# Tuning a minibinder against a Haloechinothrix polyketide cyclase family protein

The surface this binder covers is a patchwork of greasy loop residues and charged side chains, most of them acidic. It belongs to a Haloechinothrix protein of the polyketide cyclase / dehydrase and lipid transport family.

Target sequence: MPSFEESVICRVPPLEAWKVLHDPVRVPEWYFGVEHATATPDGAILYLGDREEDAYPVRIAPERESSRVLVRCLITDDLYTWSLEPHPDGCLVRVRVDVAAAEHFDECRDGVLASLPKLAAAAEGSGVSSG

Starting minibinder, 88 residues: SRDEYLLAKIRLMLLLARARPYKDPEVKEKLREAYEEIERLLEKYAEALEEGGEGAEEVFEELEEALEELFDYIAEVKRRADEEARRQ

The binder's first helix makes most of the contacts, running from target F32 past L48 and Y56 to I75 and T76. Its third helix rests against target R51 and E53.

All structures and binding changes here are computed, not measured in the lab. Each variant is compared with its parent, the best design so far, and mutations always refer to the binder.

## A8D/L16F

A8D/L16F is expected to weaken binding. In the parent, binder A8 sits against target F32 and binder L16 against target Y56. Aspartate puts a charge beside an aromatic ring, and phenylalanine may be too bulky for the leucine's place. The variant cannot be placed reliably, so either could be responsible, and the starting design stays.

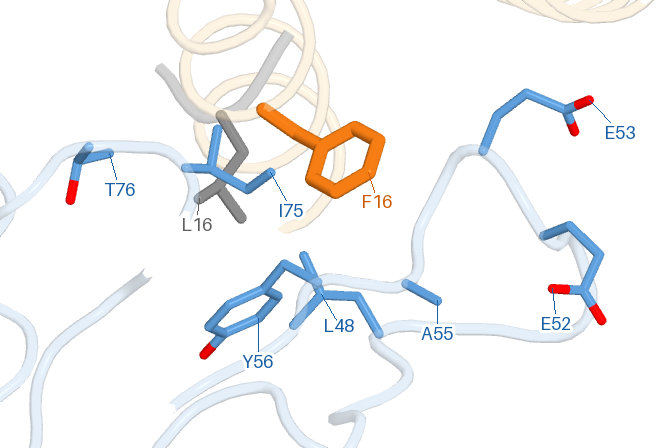
L16F on the parent's pose near target Y56 and I75, with the old side chain gray, the new one orange and target residues blue. These views use one predicted model apiece and draw its polar contacts as dashes; the text follows the consensus of the predictions, so the two can differ.

## Y5R/L12F

Our model estimates that Y5R/L12F greatly diminishes binding. Both original residues lie on helix 1 and touch target F32, with binder L12 also reaching target L48. No dependable pose emerges, but losing the tyrosine ring or crowding position 12 could spoil this nonpolar cluster. The pair is dropped.

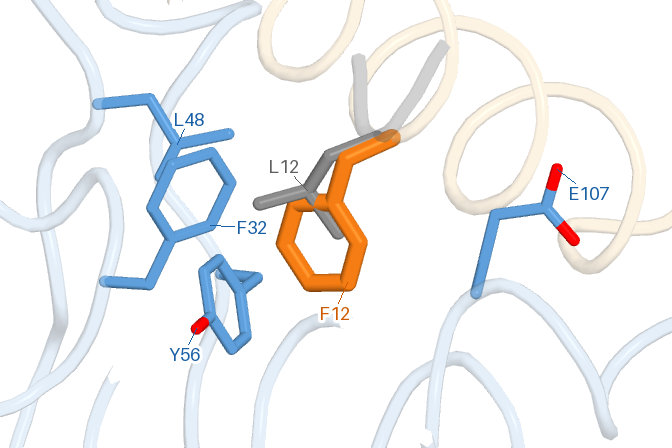
L12F on the parent's pose, among target F32, L48, Y56 and E107.

## L12K/Y35I

The modeled complex suggests that L12K/Y35I tightens binding considerably. Where leucine touched target F32 and L48, binder K12 lies along target L48 and Y56 and forms a salt bridge with E107. Lysine suits such a mixed site, offering a greasy stem and a charged tip. Binder Y5, M13 and L16 also gain contacts with target G33, D54 and I75, respectively.

Binder position 35, on helix 2, has no steady target contact before or after. That makes K12 the likelier cause, though the two are not tested apart. This variant becomes the parent.

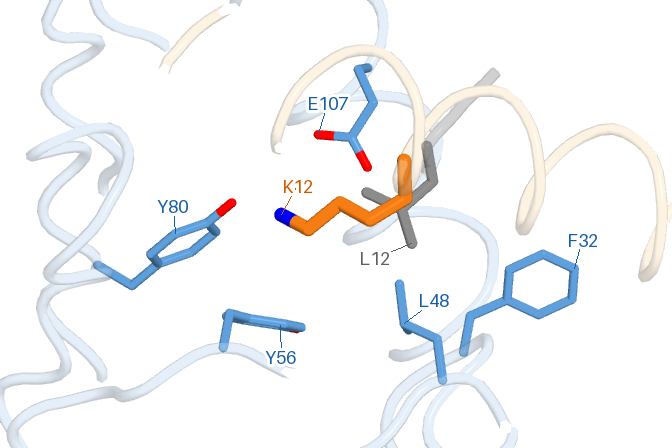
L12K with target F32, L48, Y56 and E107.

## M13F/K78R

If M13F/K78R were made, binding would probably be about the same. Binder M13 rests on target L48 and D54, which phenylalanine only grazes. On helix 3, R78 gains a salt bridge to target E53 where lysine had no steady partner. Meanwhile, binder R20 loses a hydrogen bond to the target E53 backbone, and binder D72 loses its bridge to target R51. Gains and losses may cancel, and the parent stays.

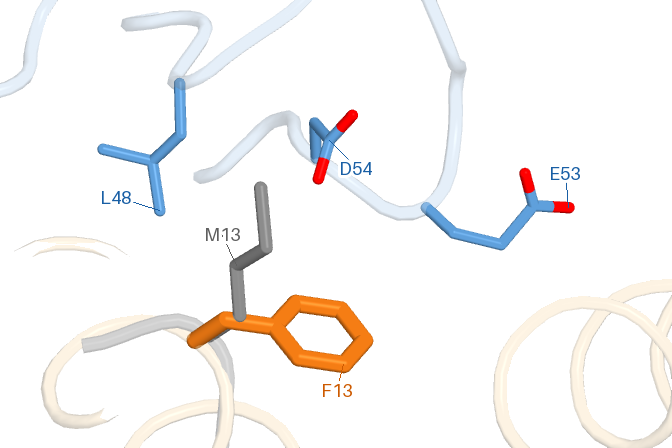
M13F beside target L48, E53 and D54.

## Y5H/K9N

Bearing Y5H/K9N, the binder is predicted to bind far less strongly. In the parent, Y5 covers target F32 and G33. Binder K9 touches target G33 and L48, pairs with E35 and hydrogen-bonds to the L48 backbone. Short, neutral asparagine is unlikely to do all that, although the variant's placement is uncertain and histidine may share the blame. Neither is kept.

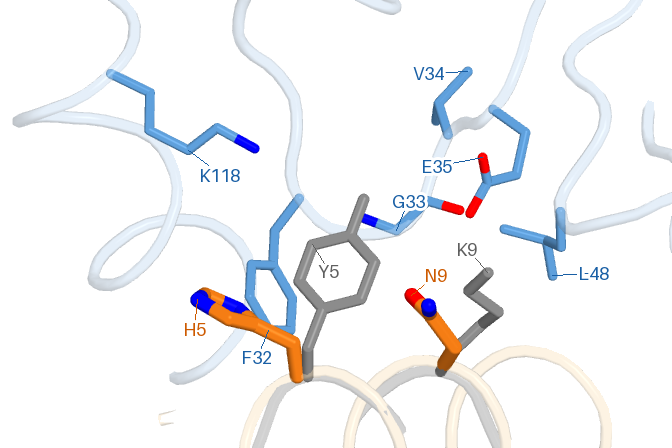
K9N and Y5H on the parent's pose, near target F32, G33, E35 and L48.

## M13F/F71K

The M13F/F71K variant shows much better predicted binding. On helix 3, F71 lay against three charged target residues, R51, E53 and D54. Lysine keeps the first two contacts and forms a salt bridge with D54, a plausibly better match for this mostly acidic patch.

Binder position 13 trades target L48 and D54 for E53, and binder R20 loses its hydrogen bond to that residue's backbone. M13F brought no gain alongside K78R, which points toward K71 without isolating it. Both mutations carry forward.

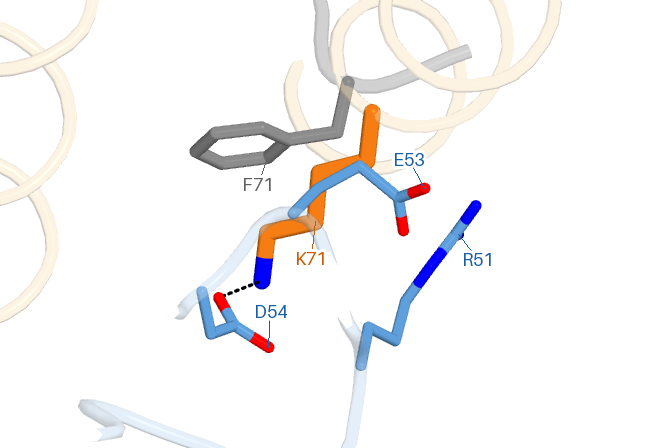
F71K with target R51, E53 and D54.

## Y5L/A19M

Y5L/A19M is expected to weaken binding sharply. These positions hold opposite ends of helix 1, with Y5 on target F32 and G33, and A19 against target I75 and T76. In the variant the binder shifts, neither new residue keeps a steady contact, and binder F13 leaves target E53. Methionine may not fit where alanine did, or leucine may be a poor stand-in for the ring. The parent stays.

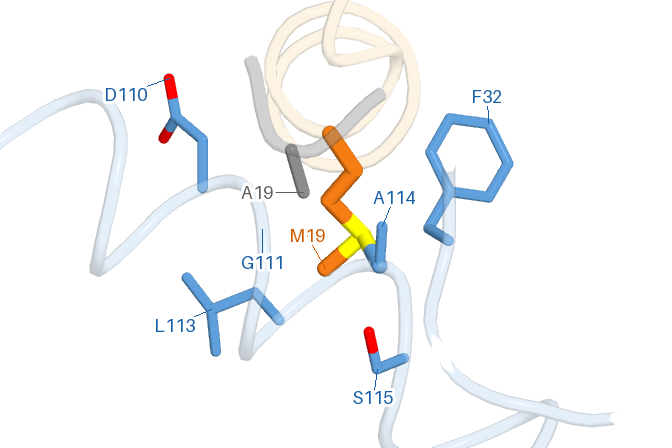
A19M with the parent overlaid on the variant's pose, near target F32, D110, L113 and A114.

## K9A/L16E

Our model estimates that K9A/L16E severely diminishes binding, and it finds no trustworthy arrangement for the complex. Alanine cannot make lysine's links to target E35 and the L48 backbone. Glutamate brings a negative charge to where binder L16 met target Y56 and I75. Either could be costly, and both are discarded.

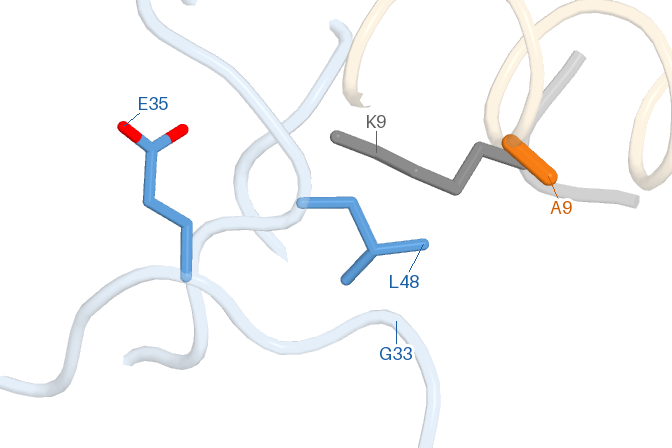
K9A beside target G33, E35 and L48.

## I35L/E68D

The modeled complex suggests that I35L/E68D leaves binding essentially unchanged. Binder position 35 still has no steady target contact. On helix 3, the shorter D68 gives up glutamate's salt bridge and only brushes target R51, while binder F13 loses touch with target E53. The bridge seems dispensable, perhaps because binder D72 also pairs with R51. The parent is retained.

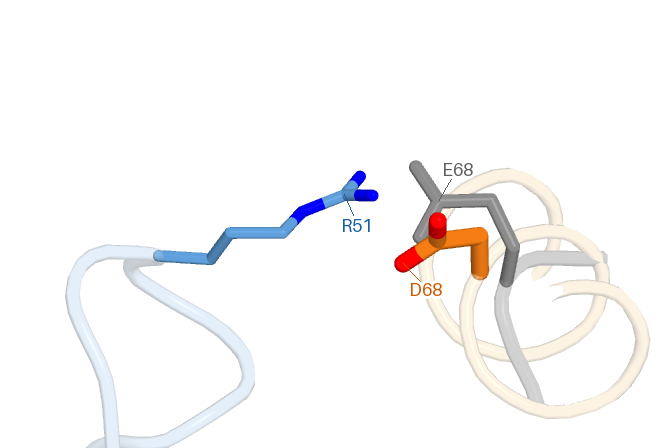
E68D beside target R51.

## A8F/K71I

With A8F/K71I, binding would probably stay much as it is. Binder A8 touched only target F32, whereas F8 also reaches E107, D110 and G111, and binder R11 gains a salt bridge to target D110. Binder I71 still meets target R51 and E53 but cannot pair with D54, and binder D72 loses its bridge to R51. Gains on helix 1 may offset losses on helix 3. The variant is not adopted.

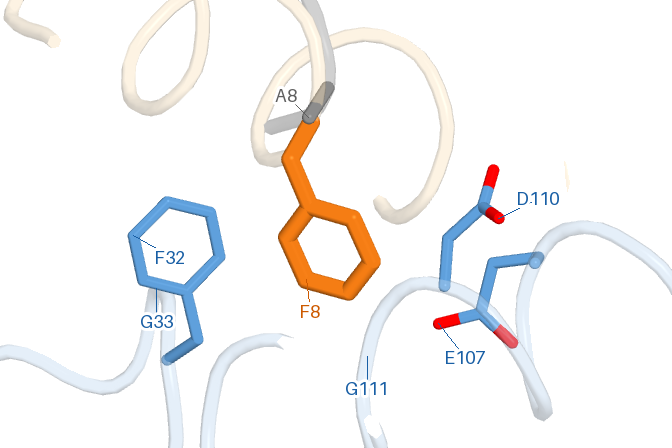
A8F with target F32, E107, D110 and G111.

## K12Q/A19L

Carrying K12Q/A19L, the binder is predicted to bind much less strongly. Glutamine gives up lysine's hold on target L48, Y56 and E107 and merely skims F32 and G33. Binder L19 keeps target T76 but swaps I75 for H104, while binder Y5 and F13 lose target G33 and E53, respectively. The missing salt bridge is a likely factor, though bulk at position 19 may also matter. The parent stays.

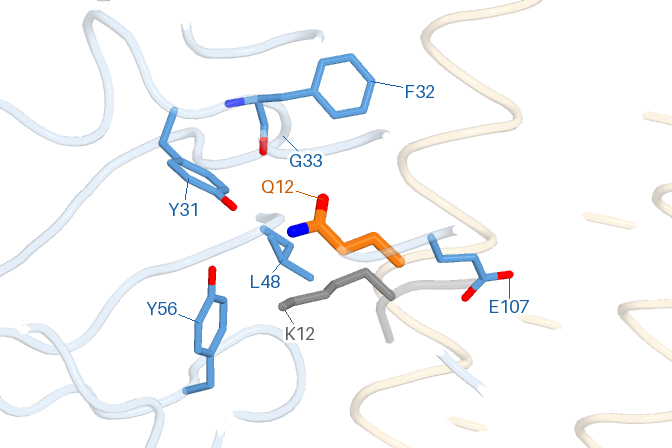
K12Q among target F32, G33, L48, Y56 and E107.

## K12E/E68Y

The K12E/E68Y variant shows far poorer predicted binding. Both mutations remove salt bridges, from binder K12 to target E107 and from binder E68 to target R51, and no reliable pose remains. Since losing the second bridge was tolerated earlier, repulsion between binder E12 and target E107 is the stronger suspect. The pair is set aside.

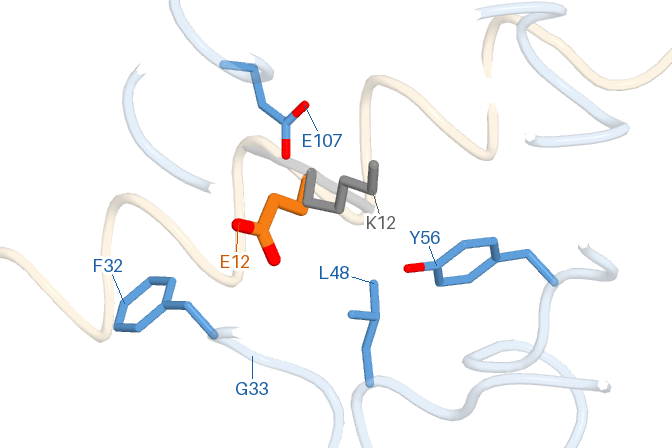
K12E on the parent's pose, near target L48, Y56 and E107.

## F13H/D72A

F13H/D72A is expected to weaken binding substantially. The binder settles differently, with position 13 moving from target E53 to H104. Alanine removes the bridge from binder D72 to target R51, binder K71 also loses R51, and binder Y5 and K9 slip off target G33. Earlier variants lost the D72 bridge or the F13 contact at no clear cost, so neither loss alone explains this result. The parent stays.

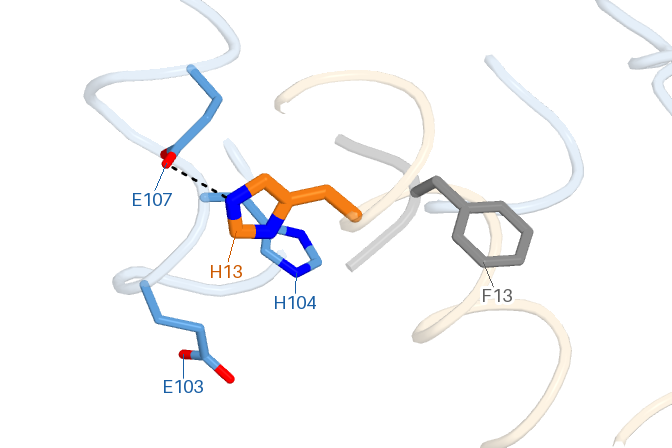
F13H with the parent overlaid on the variant's pose, near target E103, H104 and E107.

## A8G/R32E

Our model estimates that A8G/R32E boosts binding. The contacts do not explain why. Binder G8 scarcely reaches target F32, which alanine rested on, and binder F13 loosens from target E53. Binder position 32, on helix 2, has no steady target contact as either arginine or glutamate. This variant becomes the parent.

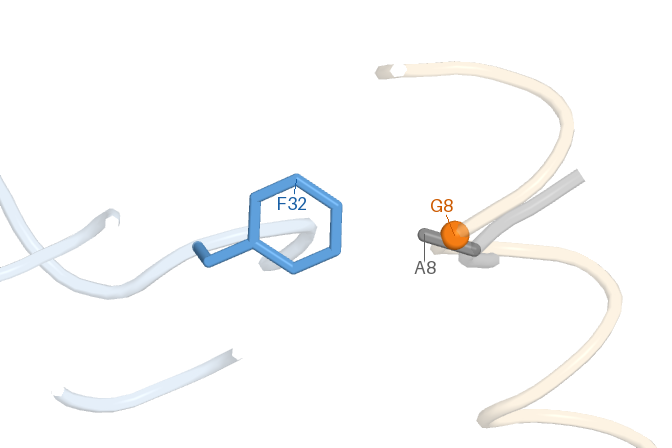
A8G beside target F32.

## F13R/K71F

The modeled complex suggests that F13R/K71F loosens binding. Binder R13 replaces a glancing contact with a salt bridge to target D54. Binder F71 loses lysine's bridge to that same residue, though it lies against target R51, E53 and D54 and makes a backbone hydrogen bond to R51. Binder R20 also regains its bond to the target E53 backbone. These additions do not yield a better design, perhaps because lysine suits the charged patch better than a ring does. The parent is kept.

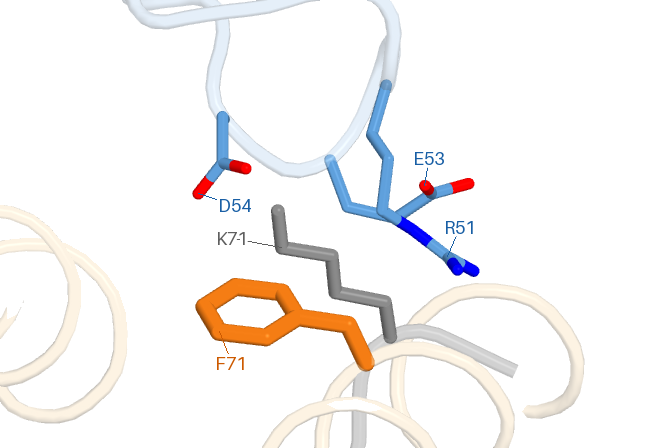
K71F with target R51, E53 and D54.

## K9A/K71F

If K9A/K71F were made, binding would probably be badly compromised. The pair removes the lysines that bridge to target E35 and D54, along with the hydrogen bond from binder K9 to the target L48 backbone. The resulting pose is too uncertain to read, but both contact helices plausibly lose an anchor. Neither mutation is kept.

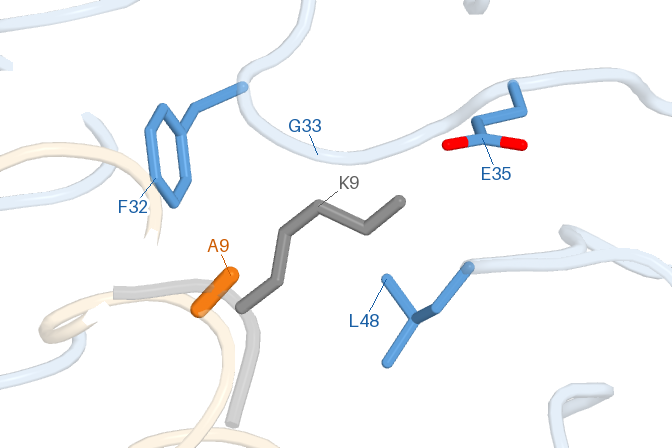
K9A on the parent's pose, near target G33, E35 and L48.

## The resulting design

The best design combines A8G/L12K/M13F/R32E/Y35I/F71K. Its interface is modeled with confidence, and its predicted binding is far better than that of the starting design.

Final sequence: SRDEYLLGKIRKFLLLARARPYKDPEVKEKLEEAIEEIERLLEKYAEALEEGGEGAEEVFEELEEALEELKDYIAEVKRRADEEARRQ

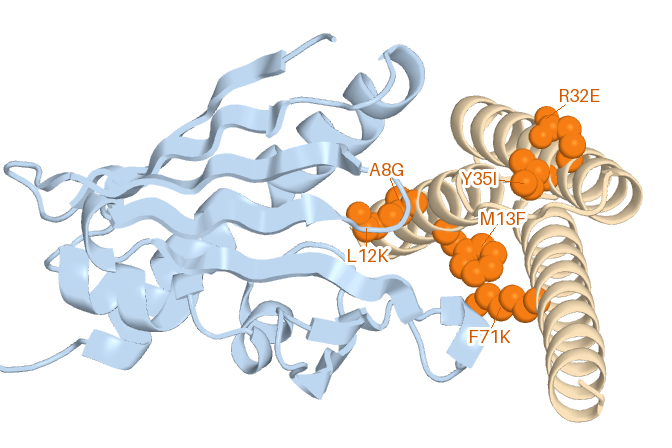
The whole final complex, with the target pale blue, the binder pale orange and side chains that differ from the start as orange spheres.

## What this target wants

The predictions favor lysines that lie across the target's surface and end at an acidic residue. On helix 1, K9 reaches target E35 and K12 reaches target E107, and every variant replacing either lysine fares far worse. Around them, the favored design keeps an aromatic Y5 on target F32, L15 against target T76 and H104, an aliphatic L16 on target Y56 and I75, and a small A19 beside target I75 and T76.

On helix 3, the predictions lean toward lysine over phenylalanine at position 71, facing target D54, although isoleucine is tolerated alongside A8F. Binder I74 and A75 rest on target E53, and the acidic E68 and D72 pair with target R51, though neither bridge appears essential alone. Binder position 8 accepts residues as different as glycine and phenylalanine.

Because the mutations come in pairs, the warnings are inferences. The predictions argue against acids at binder positions 8, 12 and 16, phenylalanine at 12 or 16, larger residues at 19, and giving up Y5, K9 or K12.